# Designing a nanobody against Filifactor Prp

How can a binder satisfy backbone hydrogen-bonding groups, oily side chains and charges of both signs on one small surface? That is the problem posed by this site on Prp, the ribosomal processing cysteine protease from Filifactor, where a helix lies beside strands and a loop. All structures and outcomes here are computed rather than measured, with each change judged from its predicted interface.

The target sequence, possibly one domain of the protein: MTKISIIDNHVSKKLQISLEGHSGYADAGEDIVCSAISVLSQAIFNGITEVLKYDISYKVQDGYFYFEIPDSMLKQDSRVKALLDTFVLNLKDLEIQYKDYIKLCIEEVH

The starting nanobody: QVQLVESGGGLVQAEGSLRLSCLVSGDYSGSLTWGWYRQAPGKQREFVARINPFGTISYADSVRGRFTISKDNSKKTLYLQMGSLQPEDTAVYYCRLLGLDDYWGQGTQVTVSS

Modelled complex:
Amino acid sequence: MTKISIIDNHVSKKLQISLEGHSGYADAGEDIVCSAISVLSQAIFNGITEVLKYDISYKVQDGYFYFEIPDSMLKQDSRVKALLDTFVLNLKDLEIQYKDYIKLCIEEVH
Amino acid sequence: QVQLVESGGGLVQAEGSLRLSCLVSGDYSGSLTWGWYRQAPGKQREFVARINPFGTISYADSVRGRFTISKDNSKKTLYLQMGSLQPEDTAVYYCRLLGLDDYWGQGTQVTVSS
Repeated sequence: MTKISIIDNHVSKKLQISLEGHSGYADAGEDIVCSAISVLSQAIFNGITEVLKYDISYKVQDGYFYFEIPDSMLKQDSRVKALLDTFVLNLKDLEIQYKDYIKLCIEEVH
Repeated sequence: QVQLVESGGGLVQAEGSLRLSCLVSGDYSGSLTWGWYRQAPGKQREFVARINPFGTISYADSVRGRFTISKDNSKKTLYLQMGSLQPEDTAVYYCRLLGLDDYWGQGTQVTVSS
């Protein structure tokens, strides 16, 4: 199961996104669930960093992807919000379609 | 504990070429953005080229078509092949690794004479 966490952290003033684990849908190289999550998350990351030219903090390693978006960036640039809303919309659709393989958790921290 | 050391700078005539290298030492985890930045006297540091953790390569408009970024993961070395150099390319060139942390090298001077 792939666990996806989106935390609106009001203490650190950041939106924190993490994706971890393998879906377990199929073997590596045949897992369309892992492929869909990877393409979507990379497209959003590239949209922010390569198209909008922001530097953001992140970690990429095997089976783990984390990135964070400062609240100030979200507030100042509606294009960043549009990309992140698109991300969440598509993650919710994937979670419904692949309920046993994807878990999406959206939280706030005060 | 992560250290970046640039080399290959120097003096070159206009239209000349240089190849910069950045050797990375120490332990880091995961995939990072590997990049080159430069700073001319009296100016702010500016982006030159980078390779992101997914392999996407980007160039500043001022260097596109003249500079080529590459890396050798086995040698832990980032390269910048600079061609068709102009006096406006004169700067200190810095290597950068970006992820959770932000690492910078000490820089190497490139001077392009007319």

Numbering runs sequentially along each chain and follows no antibody scheme. At the start, the binder's CDR1 loop meets target strand residues Y58 to V60, CDR2 reaches the target helix from Q42 to E50, and CDR3 lies along target D55 and Y58. Each round makes replacements in the template, the best binder so far.

1. Do G30->L, R50->K and P53->T sacrifice binding strength? Yes, a great deal of predicted strength is lost. In CDR2, T53 still touches target Y58 but leaves F45 and V60, while K50 keeps the salt bridge to target E50 and drops the one to D55. L30 finds no steady partner, and binder S31 and F54 both lose contacts with target V60. Loosening around V60 may be the cause, though no replacement is tested alone.

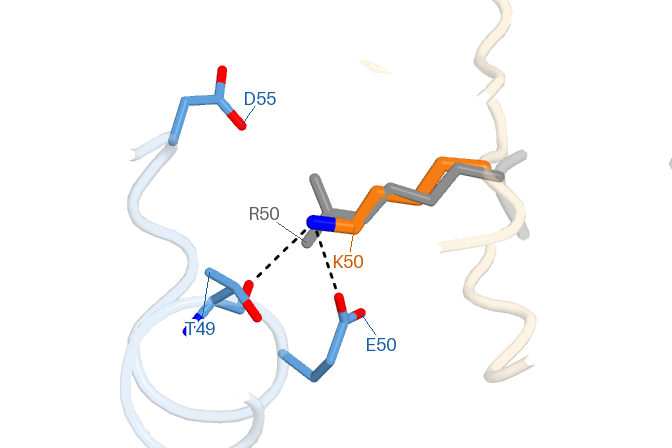
R50->K near target T49, E50 and D55, with the old side chain gray, the new one orange and target residues blue. These views use one predicted model apiece and draw its polar contacts as dashes; the description keeps to bonds found in a majority of the models.

2. Is the variant with T33->N and G99->F predicted to be the better binder? No, it is predicted to be far worse. In the template, T33 in CDR1 and G99 in CDR3 both hydrogen-bond to target Y58. The variant cannot be placed reliably on the target. Glycine lets backbones approach closely, so a phenyl ring may obstruct the pairing, although losing threonine could also matter.

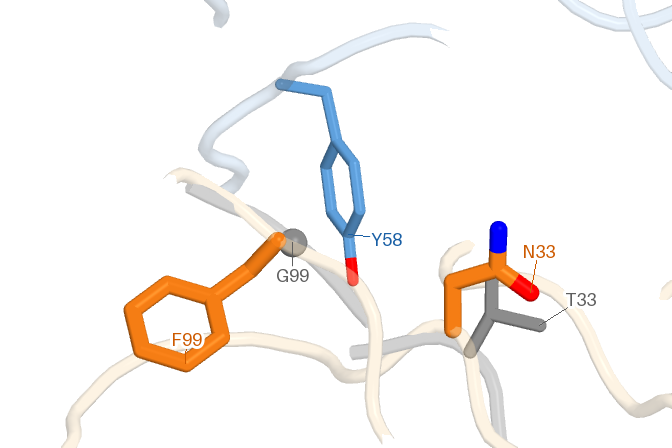
G99->F and T33->N beside target Y58.

3. Any binding penalty from S29->D and L98->R? None; the prediction is a bonus. In CDR1, D29 turns a hydrogen bond with target K59 into a salt bridge. In CDR3, where leucine rested against target D55, R98 forms a salt bridge and also hydrogen-bonds to target S57. Matching these charges seems to outweigh the loss of binder R50's bridge to target D55 and binder P53's contact with target F45. Both replacements enter the template.

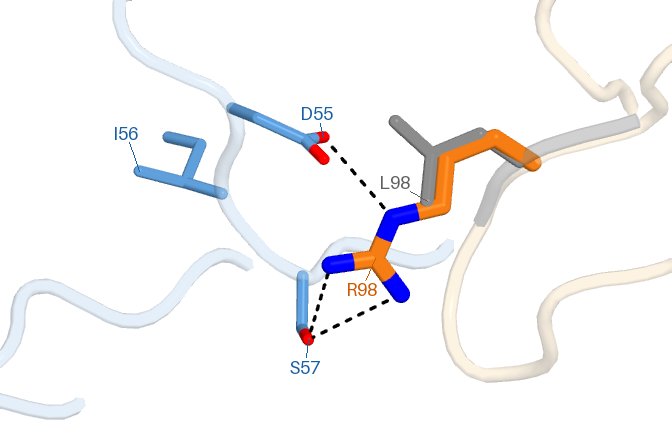
L98->R beside target D55, I56 and S57.

4. May I ask whether S58->E and R98->V reduce the binder's hold on the target? Yes, the modelled hold is greatly reduced. Binder S58, in CDR2, hydrogen-bonds to target E50; glutamate puts a like charge there, despite gaining a salt bridge to target K53. V98 gives up target D55 and S57, while binder R96 loses its bridge to target D55 and binder G99 its backbone bond. Repulsion and lost charge pairing probably both contribute.

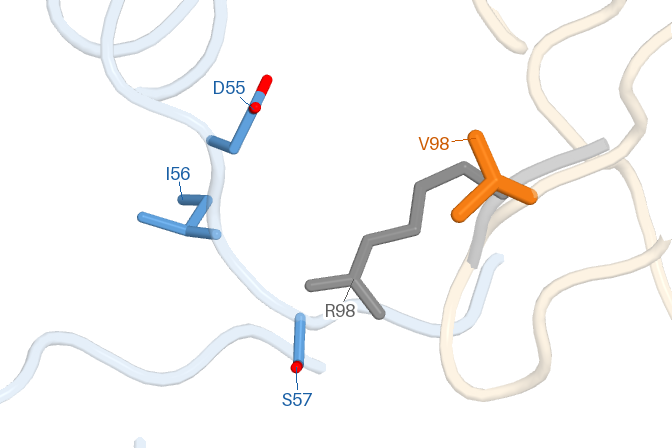
R98->V beside target D55, I56 and S57.

5. Should we expect the variant with P53->I and R98->A to keep, gain or lose binding? It is likely to lose a great deal. I53 reaches more of the oily patch than proline, adding target F45 and F65, although binder F54 slips off target V60. A98 retains only its backbone bond to target Y58. The added packing apparently cannot make up for arginine's polar contacts, and may carry its own cost.

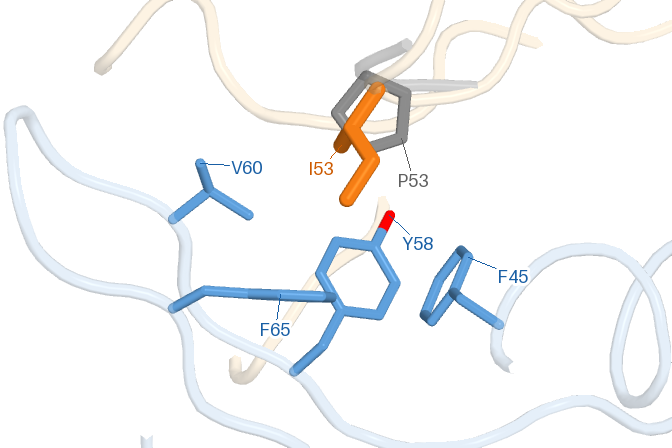
P53->I among target F45, Y58, V60 and F65.

6. Are D29->Y and G99->W an upgrade over the template for binding? No, they are a steep predicted downgrade. The template's D29 pairs with target K59, and its G99 bonds to the backbone of target Y58. No dependable binding arrangement emerges for the variant, so lost charge and a crowded backbone are only plausible explanations.

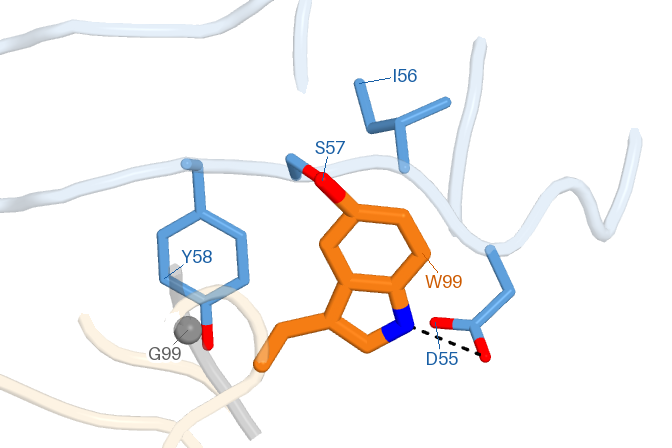
G99->W near target D55, I56, S57 and Y58.

7. Do N52->F, P53->F and F54->S sacrifice binding strength? Yes, computed strength falls sharply. In the template, this CDR2 stretch divides the work: N52 hydrogen-bonds to target N46 and E50, P53 touches target Y58 and V60, and F54 nestles among target Q42, F45, V60 and F65. The variant's position is uncertain. Putting a ring where polar groups meet, and serine against the oily patch, probably mismatches both surfaces.

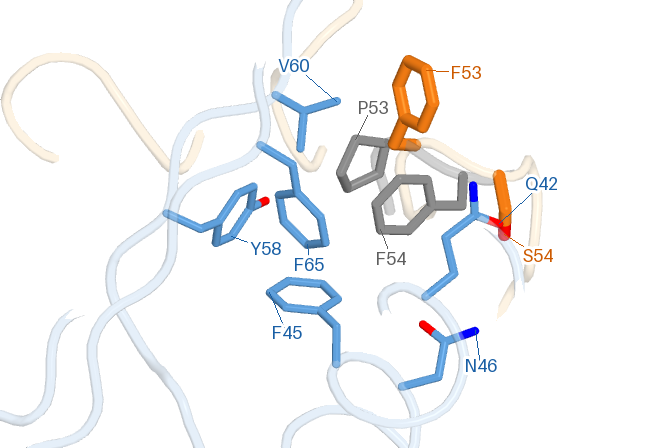
P53->F and F54->S, laid onto the template's pose, with target Q42, F45, N46, Y58, V60 and F65.

8. Is the variant with D29->W and F54->N predicted to be the better binder? No, it is predicted to be much worse. The nanobody docks differently. W29 leaves target K59 for a surface that includes L19, I37, Y64 and F65, while N54 only grazes target G29 and S35. Removing both a salt bridge and an aromatic anchor may release the original arrangement, and tryptophan's broad new contacts do not appear to compensate.

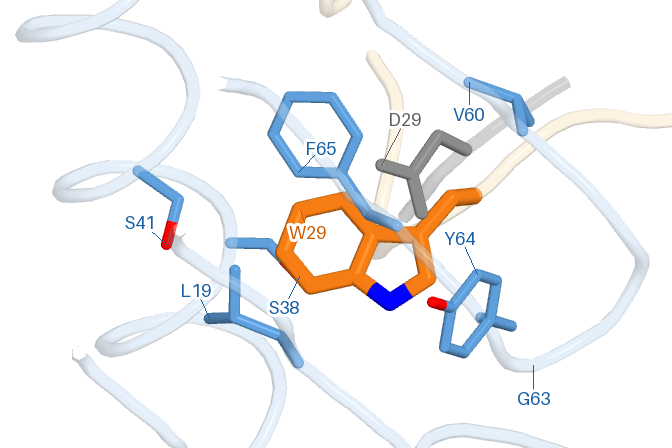
D29->W, with the old binder laid onto the new pose, near target L19, S38, S41, Y64 and F65.

9. Any binding penalty from R96->M and L100->F? Yes, a penalty is predicted. In CDR3, M96 loses arginine's salt bridge to target D55 and gains no lasting contact. F100 keeps the backbone bond to target Y58 but trades packing against that residue for target S57. Binder D29 also parts from target K59, and binder R98 loses its hydrogen bond to target S57. The thinner polar network probably explains the decline.

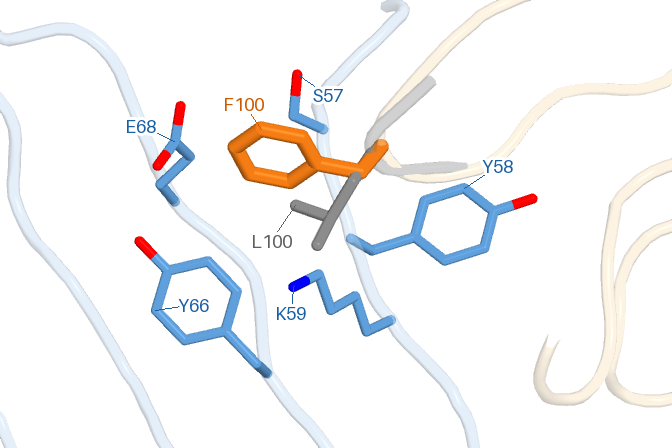
L100->F among target S57, Y58, K59, Y66 and E68.

10. Do G30->T and G99->V reduce how well the binder holds on? Yes, the expected hold is far weaker. The template's G30 only brushes target V60 and Q61, whereas its G99 pairs with the backbone of target Y58. The variant has no trustworthy placement. Every replacement of G99 so far has ended this way, suggesting little room for a side chain, although each came with another change.

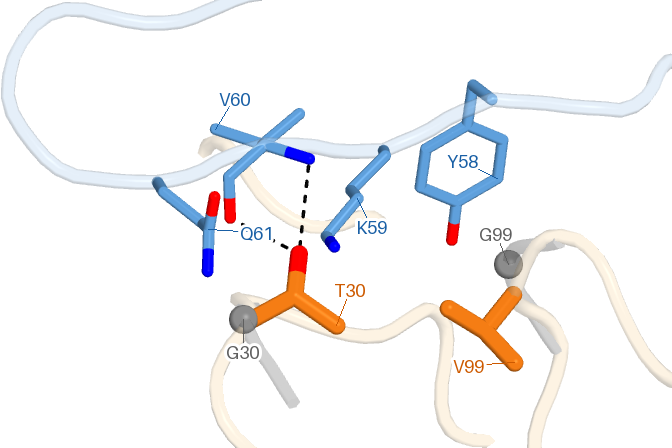
G30->T and G99->V along target Y58, K59, V60 and Q61.

11. Is the variant with G30->S and L100->M expected to keep, gain or lose binding? It is likely to gain. Unlike glycine, S30 settles against target K59 and Q61. M100 preserves leucine's contacts with target Y58, K59 and Y66 and adds S57. Binder D29 gives up packing against target K59 but gains a backbone hydrogen bond to target Q61. A small side chain and a flexible one may fill space without crowding the strand. Both join the template.

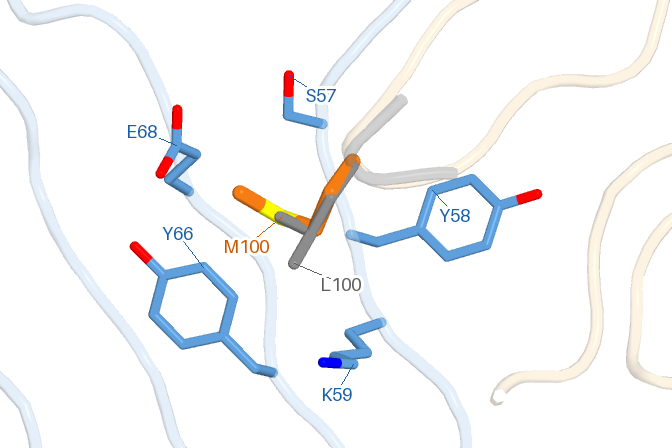
L100->M among target S57, Y58, K59, Y66 and E68.

12. Are S31->V and T56->V an upgrade over the template for binding? No, the prediction is a sideways move. In CDR1, V31 touches target V60 and bonds to its backbone just as serine does. In CDR2, V56 lacks threonine's hydroxyl and loses the hydrogen bond to target N46. Gains nearby may offset this: binder S30, while leaving target Q61, bonds to target V60, and binder N52 and P53 press against target E50 and F45, respectively. The template stays unchanged.

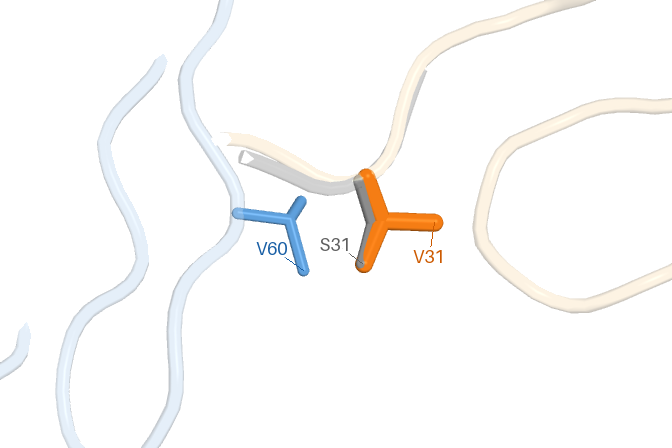
S31->V beside target V60.

13. Do S31->V, R50->K and T56->V sacrifice binding strength? No, predicted strength improves. V31 keeps its contacts with target V60, V56 only skims target N46 and E50, and the neighboring shifts of round 12 recur. K50 keeps the salt bridge to target E50 but loses arginine's hydrogen bond to the target T49 backbone. Only R50->K separates this variant from the previous one, so lysine makes the difference in this setting, though the contacts do not explain why. Its presence in round 1 shows how companions can mask a potentially useful replacement. All three enter the template.

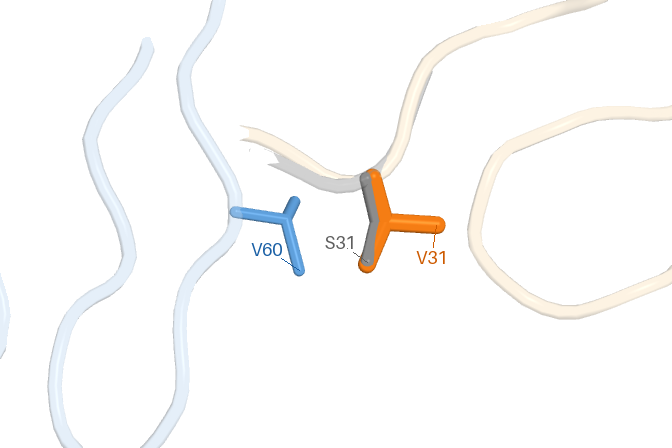
S31->V next to target V60.

14. Is the variant with S30->L and P53->F predicted to be the better binder? No, it is predicted to be far worse. The template's S30 bonds to the backbone of target V60, and its P53 fits against target F45, Y58 and V60. The variant settles into no convincing orientation. Leucine has no hydroxyl to offer, and both new side chains may be too large for these spaces.

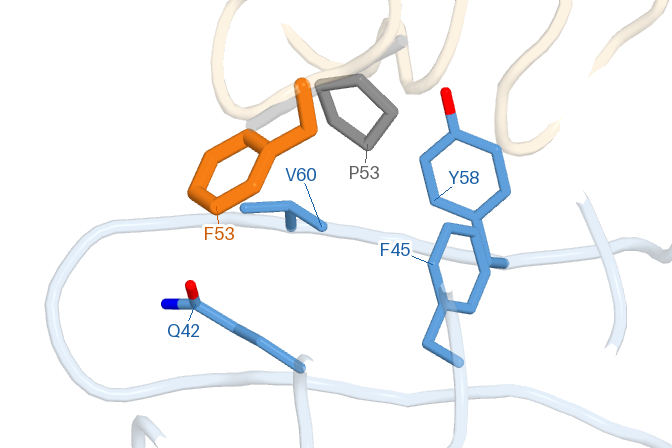
P53->F, laid onto the template's pose, with target Q42, F45, Y58 and V60.

15. Any binding penalty from T33->S, P53->A and F54->L? Yes, the computed penalty is large. Each replacement trims a side chain: binder T33 bonds to target Y58, while binder P53 and F54 cover the patch around target F45 and V60. The modelled complex is too uncertain to read new contacts from. Even these mild-looking changes may together leave the patch underfilled, and losing proline may loosen CDR2.

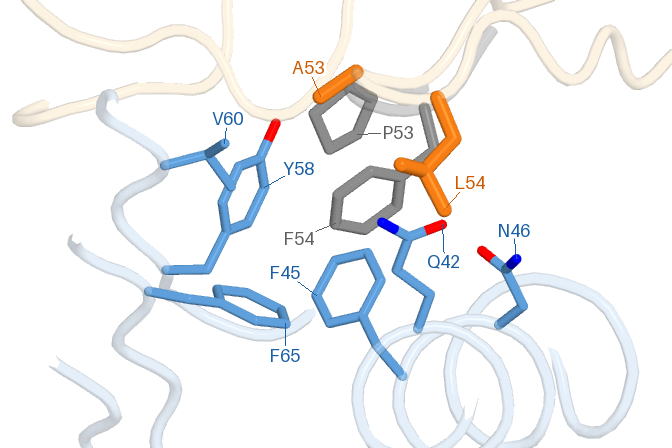
F54->L and P53->A, laid onto the template's pose, with target Q42, F45, N46, Y58, V60 and F65.

16. Might K50->R and R96->S reduce the binder's hold? Yes, the predicted hold drops steeply. R50 reaches the target T49 backbone and bridges to target E50 and D55. S96, however, lets go of target D55, and binder R98 loses its hydrogen bond to target S57. The round 12 variant differs from this template only by having R50 and trails it less severely, so losing R96 probably adds a substantial cost.

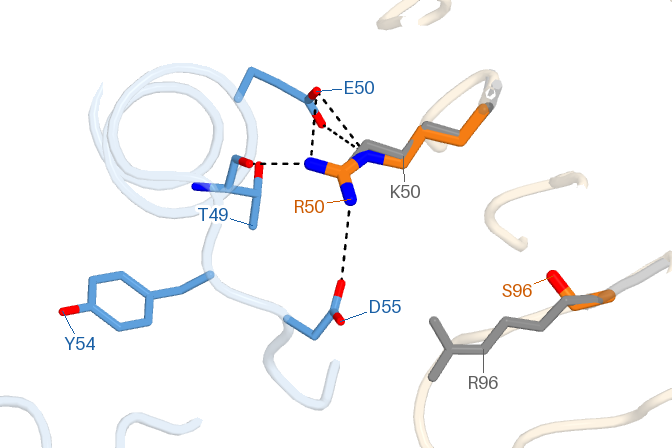
K50->R and R96->S near target T49, E50, Y54 and D55.

17. Are S30->Y and R98->W an upgrade over the template for binding? No, they are a large predicted downgrade. Y30 lies against target K59 and Q61 but lacks serine's bond to target V60. W98 offers target D55 a hydrogen bond in place of a salt bridge and leaves target S57. Binder D29's salt bridge and binder G99's backbone bond also disappear, suggesting that the bulky rings disturb their neighbors.

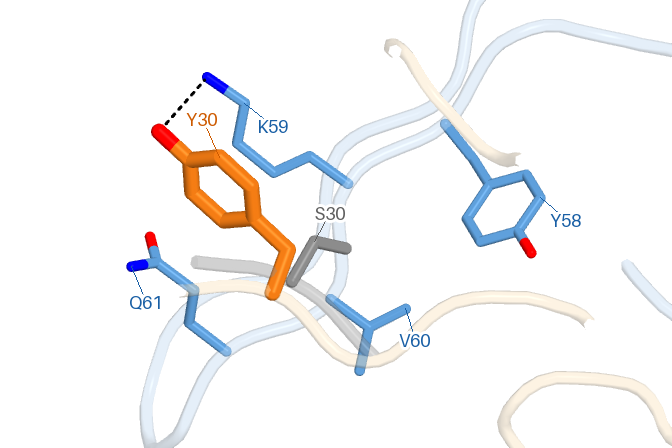
S30->Y along target Y58, K59, V60 and Q61.

The best design is the template from round 13, which carries S29->D, G30->S, S31->V, R50->K, T56->V, L98->R and L100->M. It is predicted to bind far better than the starting nanobody, with a confidently modelled interface.

Its sequence: QVQLVESGGGLVQAEGSLRLSCLVSGDYDSVLTWGWYRQAPGKQREFVAKINPFGVISYADSVRGRFTISKDNSKKTLYLQMGSLQPEDTAVYYCRLRGMDDYWGQGTQVTVSS

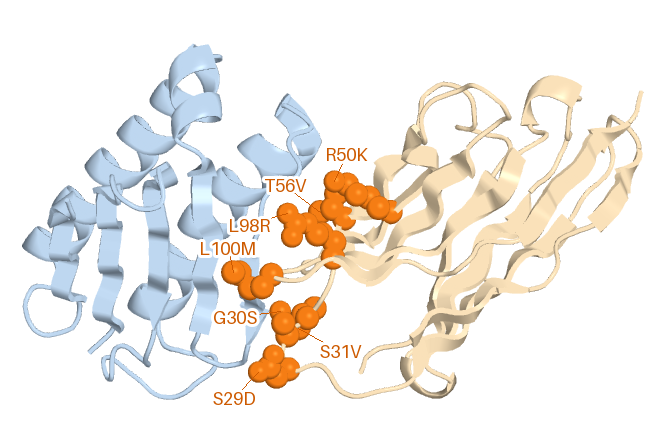
The whole final complex, with the target pale blue, the binder pale orange and side chains that differ from the start as orange spheres.

What does this target want from a binder? The predictions favor close backbone pairing along its strand, with binder position 31 against target V60 and binder T33, G99 and M100 against target Y58. Serine and valine make the same contacts at binder position 31, while small S30 and flexible M100 are favored as a pair.

Around that pairing, the predictions favor complementary charges: binder D29 for target K59, binder K50 for target E50, and binder R96 and R98 for target D55. The target helix suits neutral hydrogen-bonding partners, binder N52 and S58, while the oily patch of target F45, V60 and F65 suits the binder's compact P53 and aromatic F54.

The predictions disfavor binders that add a side chain at 99, remove either interface arginine from CDR3, reshape the P53 and F54 pair, put bulky residues at 29 or 30, or set an acid beside target E50. Because these replacements were tested in combinations, the warnings that recur across several rounds deserve the most weight.